Q: The target is a DUF695 domain-containing protein from an unclassified Mesorhizobium, with this sequence: MEQAVIVYLLLSGDRFGTPQERQSIQVLEDQLHQAVSDAGVGEFDGDEFGGGRCTLYLYGPDAEKLFIAIEPVLKSSSAAVGGYVIKRFGAATDPNAKEVRVSWQTGLTSH

The starting binder is an antibody Fv: VH: QITLKESGPTLVKPTQTLTLTCSFSGFSFSTYRVKVGWIRQPPGKALEWLALISGDDSKRHTTSLKTRLTISKDTSKNQVVLTMTNMDPVDTATYYCARMDRNLEEMTNGLDIWGQGTTVTVSS VL: ELVLTQPPSVSAAPGQKVTISCSGSSSNVEIGKLSWYQQLPGTAPKLLIYDNDQRPSGIPDRFSGSKSGTSATLGITGLQTGDEADYYCGTIVYGLRAIVFGGGTELTVL

Here is the predicted structure of the unmutated complex.
């Protein structure tokens, strides 16, 4: 019963972002991995870069618990400014899986 | 120097369980960024990914074989183990283990180090 | 479902250039990071290109990669008889938690 939290980040550089952006995202990934591992709610799987975006993938049995564990990390990260999250309550192949978009621009974009 | 080497039986009978071991050296297998996978290649056919395990013990299996595959690691022995149940002649292939190490500073991705492979024949 | 399509074979003379295509979809080629692997006869695959266009240390610059939309291309210039091999594209698709390989392309150097 796999659910997901998918994090969409904006890059300001070319297709793979600047070296500074990539280093900031690497720090963010380590923090996300630690947060979900400490809470026992899931795993950080990986990233995809392209098209001026970086997409981060987290998986676990409960997308809401995944999001709760990572929300403080996202709110404190400069790499997450202008980004958003999709909480997916089902498998990627399930056409009936509910998806909820969560934007933190109201809290993160003011920094 | 980084190495991977597959070991296990070269001949199994139909319905038996195959257990293959990937012994590795020259890298740390403790972080979620480092992954080891199993890929097979039937004679004269394409590569087919089977399973992947990360240093943090996260696991993935190809959907079509998920119920037949188990992947695990033994960190004390620097080994990754693949078990595949209910073997059939169509599973005759060369089996490889390979490593992936994701580093955003160098933007690495892909299976960068492969073992030599071990050929498994499934025959009655 | 997760399909990467390659031509089954290509050929060219020594010293010439050849390209090998890898076609997929927006969910695997367009979003994903493409790798290319060389498999010489009787040997294990070897990584030639990662992240669409990056070469690992030790891979000569006559091997190149590119990606546009849902298609990726491996280019090989200055063909040598030692380049005769099968070539595979591959990608990790994190959204589907899968690794996918193309069907492979047999390169013959005439």
């Amino acid at each position: 019963m796999e659910q997901a939290v998918i994090v969409y980040l904006l890059l300001s550089g070319d297709r793979f972002g600047t070296p500074q952006e990539r280093q900031s995202i690497q720090v963010l990934e380590d923090q996300l991995h630690q947060a979900v591992s400490d809470a026992g709610v899931g795993e950080f799987d990986g990233d995809e870069f392209g098209g001026g975006r970086c997409t981060l993938y987290l998986y676990g049995p409960d997308a809401e618990k995944l999001f709760i564990a990572i929300e403080p990390v996202l709110k404190s990260s400069s790499a997450a400014v202008g980004g958003y999250v999709i909480k997916r309550f089902g498998a990627a192949t399930d056409p009936n899986a509910k998806e909820v978009r969560v934007s933190w621009q109201t809290g993160l974009t003011s920094h | 120097q980084i190495t991977l080497k597959e070991s296990g039986p070269t001949l199994v009978k139909p319905t038996q369980t195959l257990t293959l071991t990937c012994s590795f050296s020259g890298f740390s297998f403790s972080t979620y960024r480092v992954k080891v996978g199993w890929i097979r290649q039937p004679p004269g056919k394409a590569l087919e990914w089977l399973a992947l395990i990360s240093g943090d013990d996260s696991k993935r299996h190809t959907t079509s074989l998920k119920t037949r595959l188990t992947i695990s690691k033994d960190t004390s022995k620097n080994q990754v183990v693949l078990t595949m149940t209910n073997m059939d002649p169509v599973d005759t292939a060369t089996y490889y283990c390979a490593r992936m190490d994701r580093n955003l500073e160098e933007m690495t991705n892909g299976l960068d180090i492969w073992g030599q492979g071990t050929t498994v024949t499934v025959s009655s | 479902e997760l399909v990467l399509t390659q031509p089954p074979s290509v050929s060219a003379a020594p010293g010439q250039k050849v390209t090998i295509s890898c076609s997929g979809s927006s969910s695997n080629v367009e979003i994903g990071k493409l790798s290319w692997y060389q498999q010489l006869p009787g040997t294990a695959p070897k990584l030639l290109i990662y992240d669409n266009d990056q070469r690992p240390s030790g891979i000569p610059d006559r091997f190149s990669g590119s990606k546009s939309g849902t298609s990726a291309t491996l280019g090989i210039t200055g063909l040598q008889t030692g380049d005769e091999a099968d070539y595979y594209c591959g990608t990790i698709v994190y959204g589907l938690r899968a690794i996918v390989f193309g069907g492979g392309t047999e390169l013959t150097v005439l």

What is the site like?

A: It spans a helix carrying Arg22, Gln26, Glu29, Asp30 and His33, an acidic strand region from Glu43 to Gly50, and nearby residues such as Ile6, Phe16, Tyr57 and Tyr59. All structures and outcomes here are computed, and none has been checked by experiment.

Binder residues are marked heavy or light, and unmarked ones are the target's. Numbering runs sequentially along each chain and follows no antibody scheme.

Q: What happens with tyrosine in place of light Val93 and tryptophan in place of light Arg97?

A: The valine grazes Glu48, while the arginine lies against Tyr59 and forms salt bridges with Glu2, Glu43 and Asp45. This mutant ranks lower than the start, which remains the baseline. Tyrosine adds no contact. Tryptophan keeps Tyr59 and hydrogen-bonds to Asp45, but that may not repay the lost charge pairing.

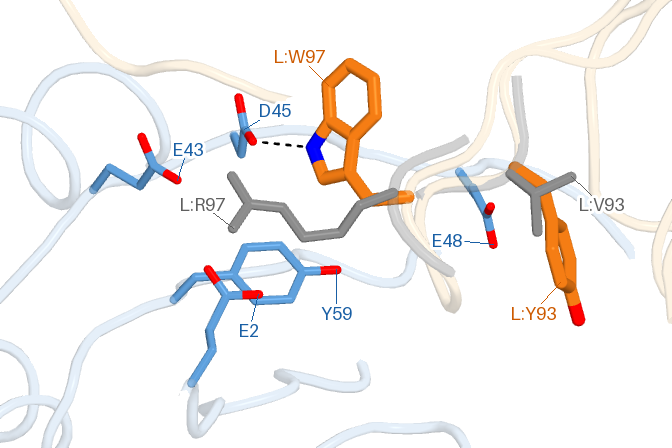
Tryptophan in place of light Arg97 and tyrosine in place of light Val93, near Glu2, Glu43, Asp45 and Glu48, with old side chains gray, new ones orange and target residues blue. Only one of the repeated predictions is pictured each time, with dashes for its possible hydrogen bonds; the discussion ignores those that don't recur across predictions.

Q: And tyrosine in place of both heavy Ser58 and heavy Leu104?

A: The serine hydrogen-bonds to Glu43. The leucine touches Ile25, Gln26 and Phe49, and its backbone bonds to Arg22 and Gln26. The result is a poorer predicted binder. Heavy Tyr58 meets Glu43 without a hydrogen bond, and heavy Tyr104 only brushes Gln26, so either loss could matter.

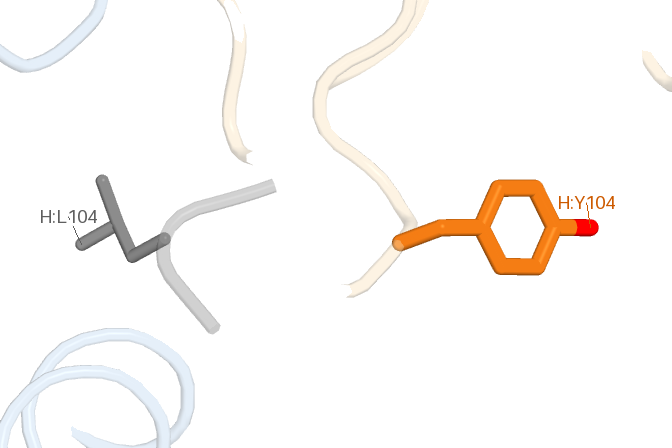
Tyrosine in place of heavy Leu104, with the old binder laid onto the new pose.

Q: What if tyrosine in place of heavy Leu104 comes with serine in place of light Gly32?

A: The leucine has those same contacts, and the glycine has no lasting ones. This mutant ranks higher and becomes the baseline. Heavy Tyr104 now rests against Gln26 and hydrogen-bonds to Asp30, light Ser32 grazes Glu48, and light Ile31 reaches Gly50. The tyrosine's fit seems to depend on the accompanying mutation.

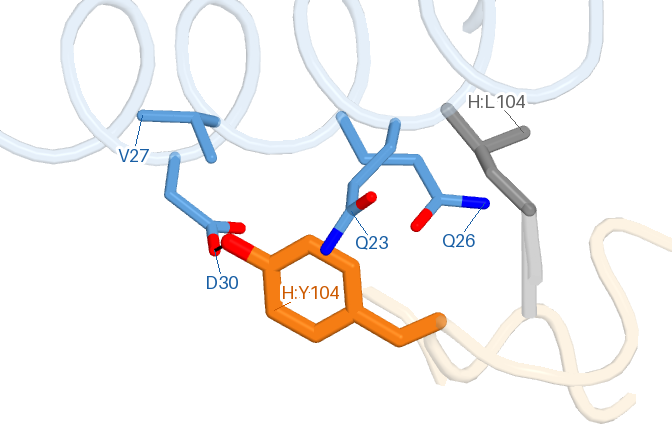
Tyrosine in place of heavy Leu104 near Gln26 and Asp30, with the old binder laid onto the new pose.

Q: How about asparagine in place of both heavy Ser58 and light Tyr94?

A: The serine bonds to Glu43, and the tyrosine lies across Asp45, Gly46, Glu48 and Tyr57. The pair ranks lower than the baseline. Heavy Asn58 loses the hydrogen bond, and light Asn94 no longer covers Asp45 or Gly46. A small amide probably cannot replace a broad ring over this strand.

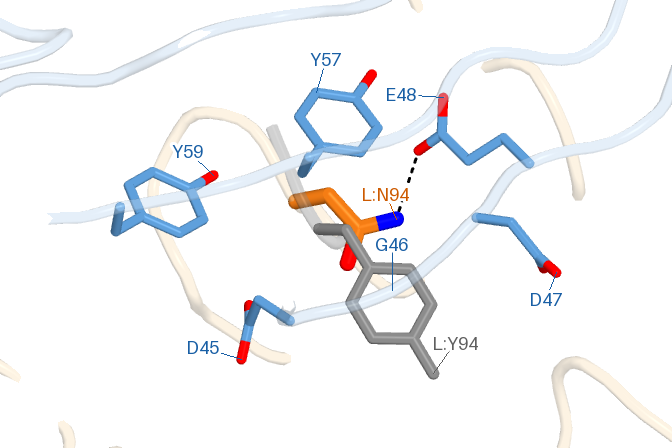
Asparagine in place of light Tyr94, with Asp45, Gly46, Glu48 and Tyr57.

Q: What about glutamate in place of heavy Asp101 and leucine in place of light Gly95?

A: The aspartate has no regular target partner, and the glycine only skims residues including Tyr57 and Tyr59. This is a better predicted binder, and both mutations carry forward. Leucine settles against Ile6 and Tyr57, while glutamate stays out of contact. Elsewhere, heavy Lys35 bonds to the Asp45 backbone, and heavy Tyr104 to Glu29 and Asp47. Covering a hydrophobic patch is a plausible reason, though the glutamate could help indirectly.

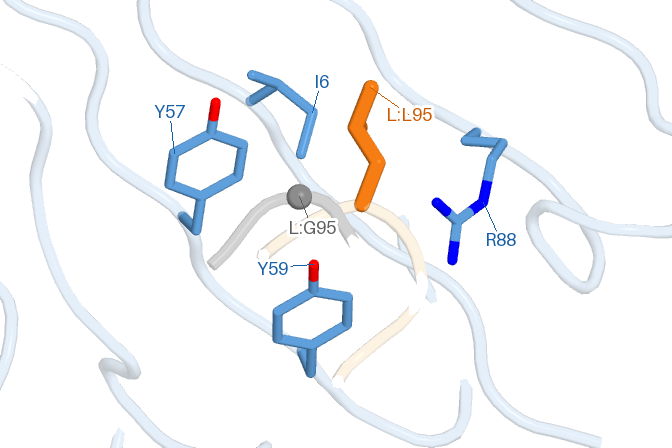
Leucine in place of light Gly95, with Ile6, Tyr57, Tyr59 and Arg88.

Q: What comes of glycine in place of heavy Arg60 and serine in place of light Arg97?

A: Both arginines pair with Asp45, and the light one also with Glu2 and Glu43. The mutant ranks far lower. Glycine makes no stable contact and serine scarcely reaches Asp45. Removing both positive charges likely leaves this acidic cluster poorly matched.

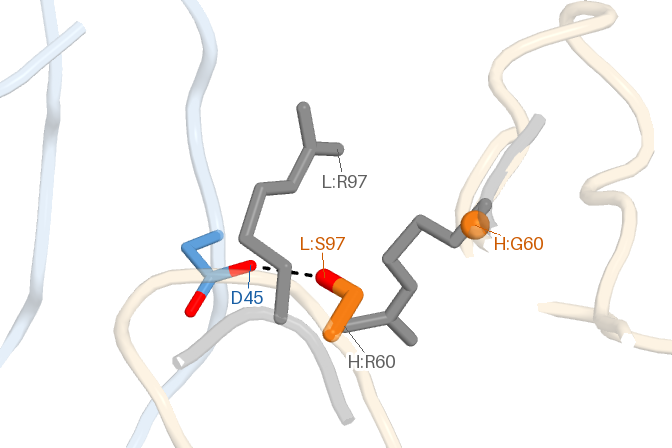
Serine in place of light Arg97 and glycine in place of heavy Arg60 near Asp45, with the old binder laid onto the new pose.

Q: And leucine in place of heavy Asp56, with phenylalanine in place of light Arg97?

A: The aspartate touches His33, and the arginine bridges the acidic cluster. Together the mutations give a poorer predicted binder. Leucine keeps the His33 contact, and phenylalanine lies against Asp45 and Tyr59. Heavy Arg60 picks up Glu2 and Glu43, but light Lys33 loses its bond to the Phe49 backbone, so the compensation appears incomplete.

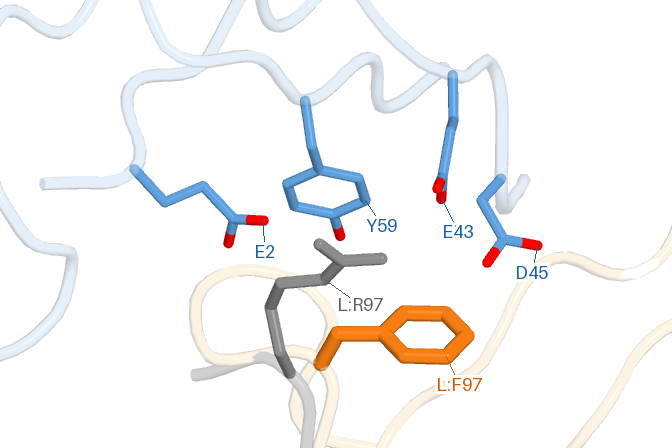
Phenylalanine in place of light Arg97, with Glu2, Glu43, Asp45 and Tyr59.

Q: How does serine in place of heavy Asp56 fare with leucine in place of heavy Met107?

A: The aspartate sits against His33, the methionine against Arg22 and Phe49. This combination ranks higher and is the new baseline. Serine hardly meets His33, while leucine keeps the methionine's partners and adds Phe16. The backbone of heavy Glu105 also bonds to Arg22. Leucine may fit the aromatic patch better, and shedding a negative charge near an acidic site may help too.

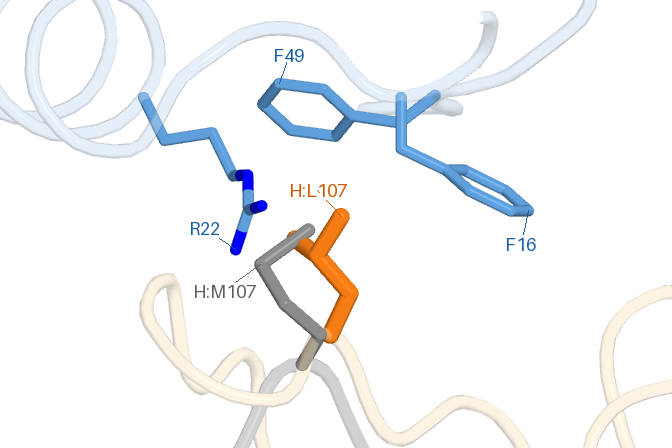
Leucine in place of heavy Met107, with Phe16, Arg22 and Phe49.

Q: What about leucine in place of heavy Tyr104 and serine in place of light Leu95?

A: The tyrosine now contacts Gln26 and Phe49 and hydrogen-bonds to Glu29, while light Leu95 covers Ile6 and Tyr57. This is a much poorer predicted binder. Heavy Leu104 regains Ile25 but loses Glu29, and serine gives up Ile6. Both the polar bond and the hydrophobic cover may count, though their shares cannot be separated.

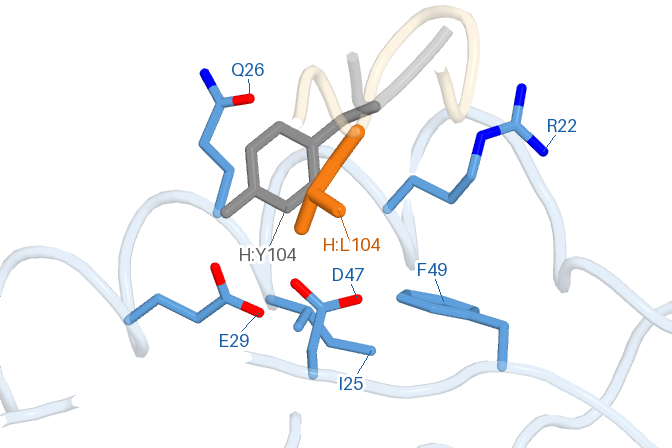
Leucine in place of heavy Tyr104, with Ile25, Gln26, Glu29 and Phe49.

Q: And glutamine in place of heavy Glu106, plus phenylalanine in place of heavy Leu107?

A: The glutamate has no persistent contact, and the leucine sits among Phe16, Arg22 and Phe49. The mutant ranks far below the baseline. Glutamine also stays clear of the target. Phenylalanine loses Phe16, as does light Gln54, and heavy Glu105 loses its bond to Arg22. The ring may be too bulky here.

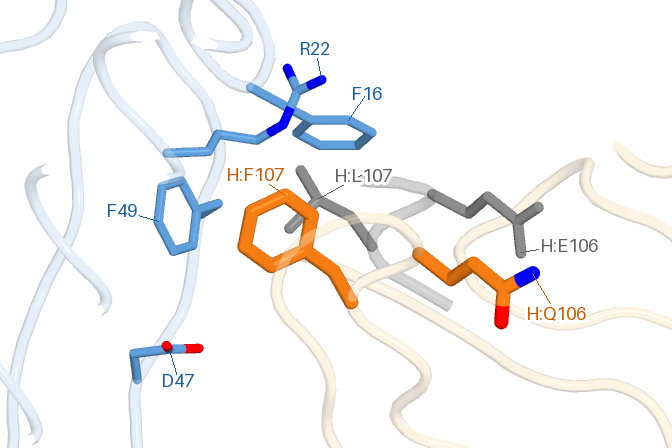
Phenylalanine in place of heavy Leu107 and glutamine in place of heavy Glu106, with Phe16, Arg22 and Phe49.

Q: What follows from tryptophan in place of heavy Glu105 and valine in place of light Gln54?

A: The glutamate's backbone bonds to Arg22, and the glutamine touches Phe16. A far poorer predicted binder results. Tryptophan merely brushes Pro19 and Arg22, and valine falls out of contact, which probably loosens this edge of the interface.

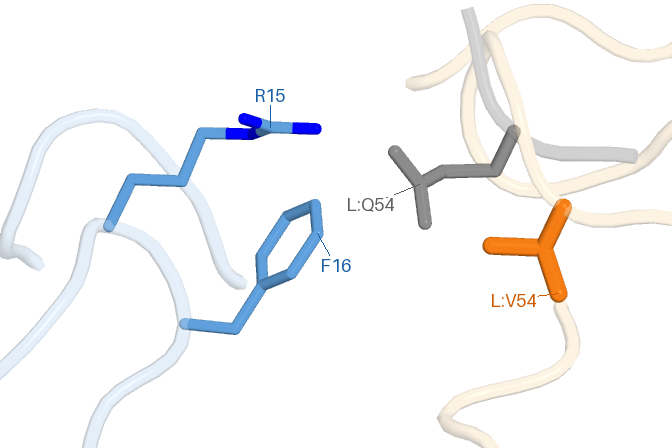
Valine in place of light Gln54, with Arg15 and Phe16.

Q: How about tyrosine in place of both heavy Arg60 and light Leu96?

A: The arginine forms a salt bridge with Asp45, and the leucine skims Ala92 and Thr93. This mutant ranks much lower. Heavy Tyr60 hydrogen-bonds to Asp45, and light Tyr96 sits more fully against Ala92 and Thr93. The lost salt bridge, along with thinner packing by heavy Tyr32, heavy Arg102 and heavy Tyr104, may outweigh those gains.

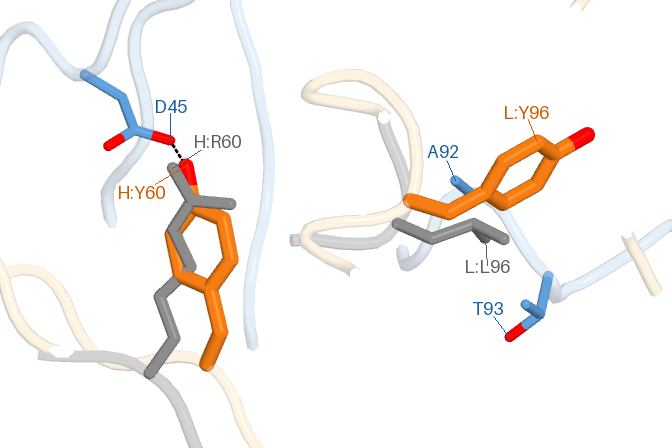
Tyrosine in place of light Leu96 and heavy Arg60, with Asp45, Ala92 and Thr93.

Q: What happens with serine in place of heavy Tyr32 and glycine in place of heavy Arg102?

A: The tyrosine touches Glu29, His33 and Phe44 and hydrogen-bonds to Asp30, while the arginine pairs with Asp47. The predicted binder is far poorer. Serine retains only Phe44, glycine has no partner, and heavy Arg33 loses its bridge to Asp30. The hold on both helix and strand likely suffers.

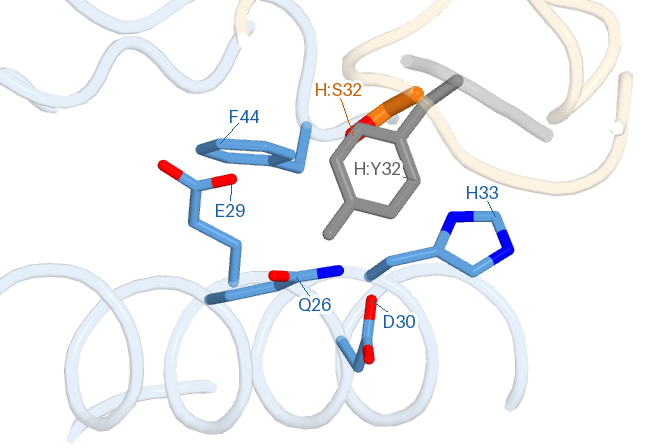
Serine in place of heavy Tyr32, with Glu29, Asp30, His33 and Phe44.

Q: And tryptophan in place of heavy Tyr32, with arginine in place of heavy Leu107?

A: The tyrosine spans the helix and Phe44, and the leucine meets Phe16, Arg22 and Phe49. This pair ranks lower. Tryptophan preserves much of the tyrosine's role, including a bond to Asp30. Arginine keeps Phe16 but loses Phe49 and sits close to Arg22, so charge repulsion is a likely contributor.

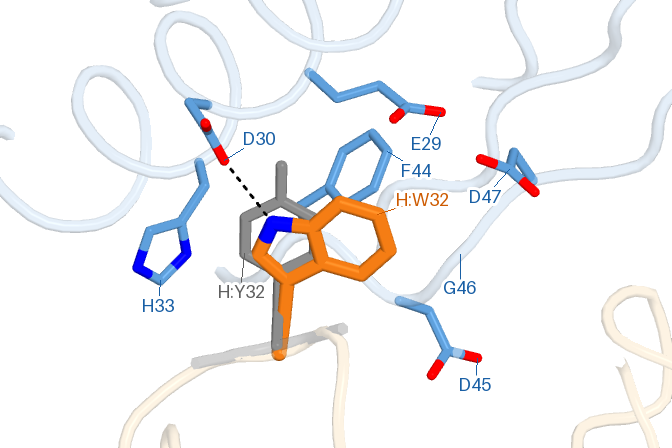
Tryptophan in place of heavy Tyr32, with Asp30, His33, Phe44 and Gly46.

Q: What about threonine in place of heavy Tyr32 and lysine in place of light Arg97?

A: The tyrosine engages Glu29, Asp30, His33 and Phe44, and the arginine bridges Glu2, Glu43 and Asp45. The mutant ranks far lower. Threonine keeps only His33 and Phe44, and lysine misses Asp45. Losing the bonds to Asp30 is a plausible cause, although the lysine may share the blame.

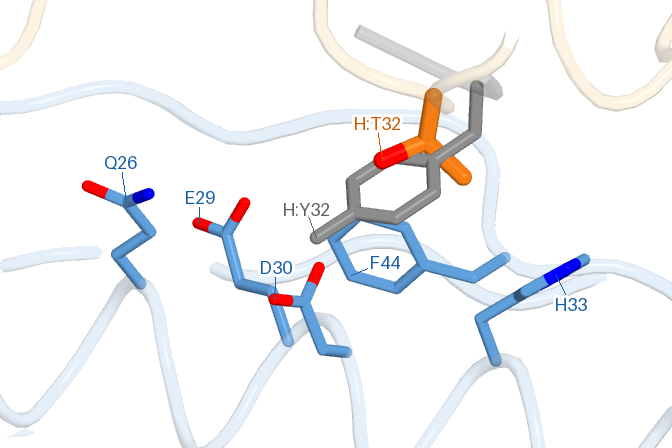
Threonine in place of heavy Tyr32, with Glu29, Asp30, His33 and Phe44.

Q: How does phenylalanine in place of light Leu95 fare with glutamine in place of light Arg97?

A: The leucine covers Ile6 and Tyr57, and the arginine meets Tyr59 and the acidic cluster. This mutant ranks about level, so the baseline stays. Phenylalanine adds Ala92 and a backbone bond to Tyr59. Glutamine keeps only Tyr59, while heavy Arg60 picks up Glu43. These gains may offset the lost salt bridges.

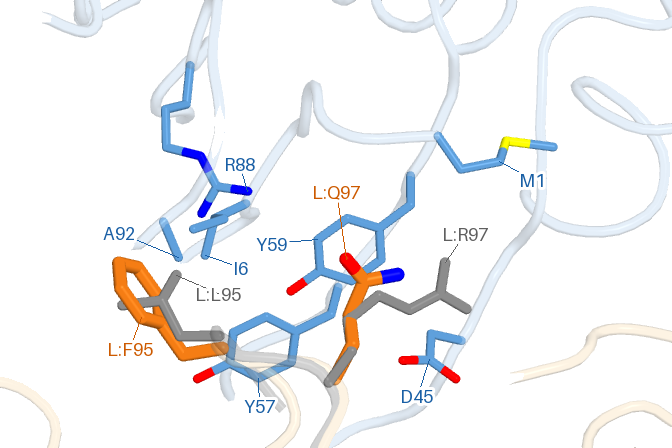
Phenylalanine in place of light Leu95 and glutamine in place of light Arg97, with Ile6, Tyr57, Tyr59 and Ala92.

Q: Which design is best overall?

A: The one carrying heavy Ser56, heavy Glu101, heavy Tyr104, heavy Leu107, light Ser32 and light Leu95. It is a far better predicted binder than the start, with a confidently modelled interface. Its sequence is: VH: QITLKESGPTLVKPTQTLTLTCSFSGFSFSTYRVKVGWIRQPPGKALEWLALISGSDSKRHTTSLKTRLTISKDTSKNQVVLTMTNMDPVDTATYYCARMERNYEELTNGLDIWGQGTTVTVSS VL: ELVLTQPPSVSAAPGQKVTISCSGSSSNVEISKLSWYQQLPGTAPKLLIYDNDQRPSGIPDRFSGSKSGTSATLGITGLQTGDEADYYCGTIVYLLRAIVFGGGTELTVL

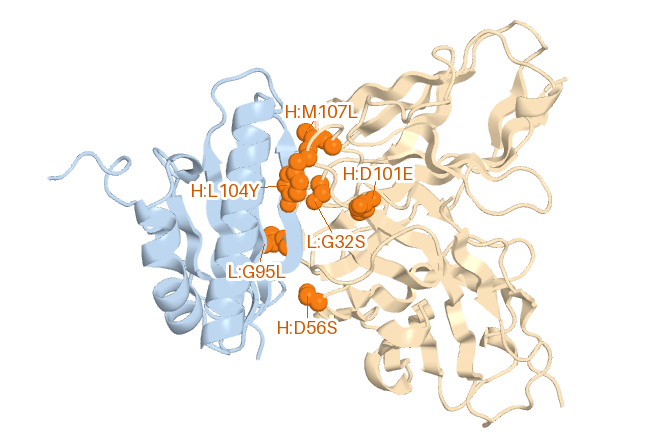
The whole final complex, with the target pale blue, the binder pale orange and side chains that differ from the start as orange spheres.

Q: So what does this target want from a binder?

A: Since the mutations come in pairs, each preference is an inference. The predictions favor positive charge facing the acidic strand, from heavy Arg60, heavy Arg102 and light Arg97, though glutamine is tolerated at the last alongside light Phe95. They favor tyrosines that both pack and hydrogen-bond along the helix at heavy 32 and heavy 104, and another lying over the strand at light 94. Leucine suits heavy 107, against Phe16 and Phe49, and a sizable hydrophobic residue suits light 95, against Ile6 and Tyr57.

They disfavor shrinking those tyrosines, removing both arginines beside Asp45, placing a ring or positive charge at heavy 107, and giving up the edge contacts with Phe16 and Arg22.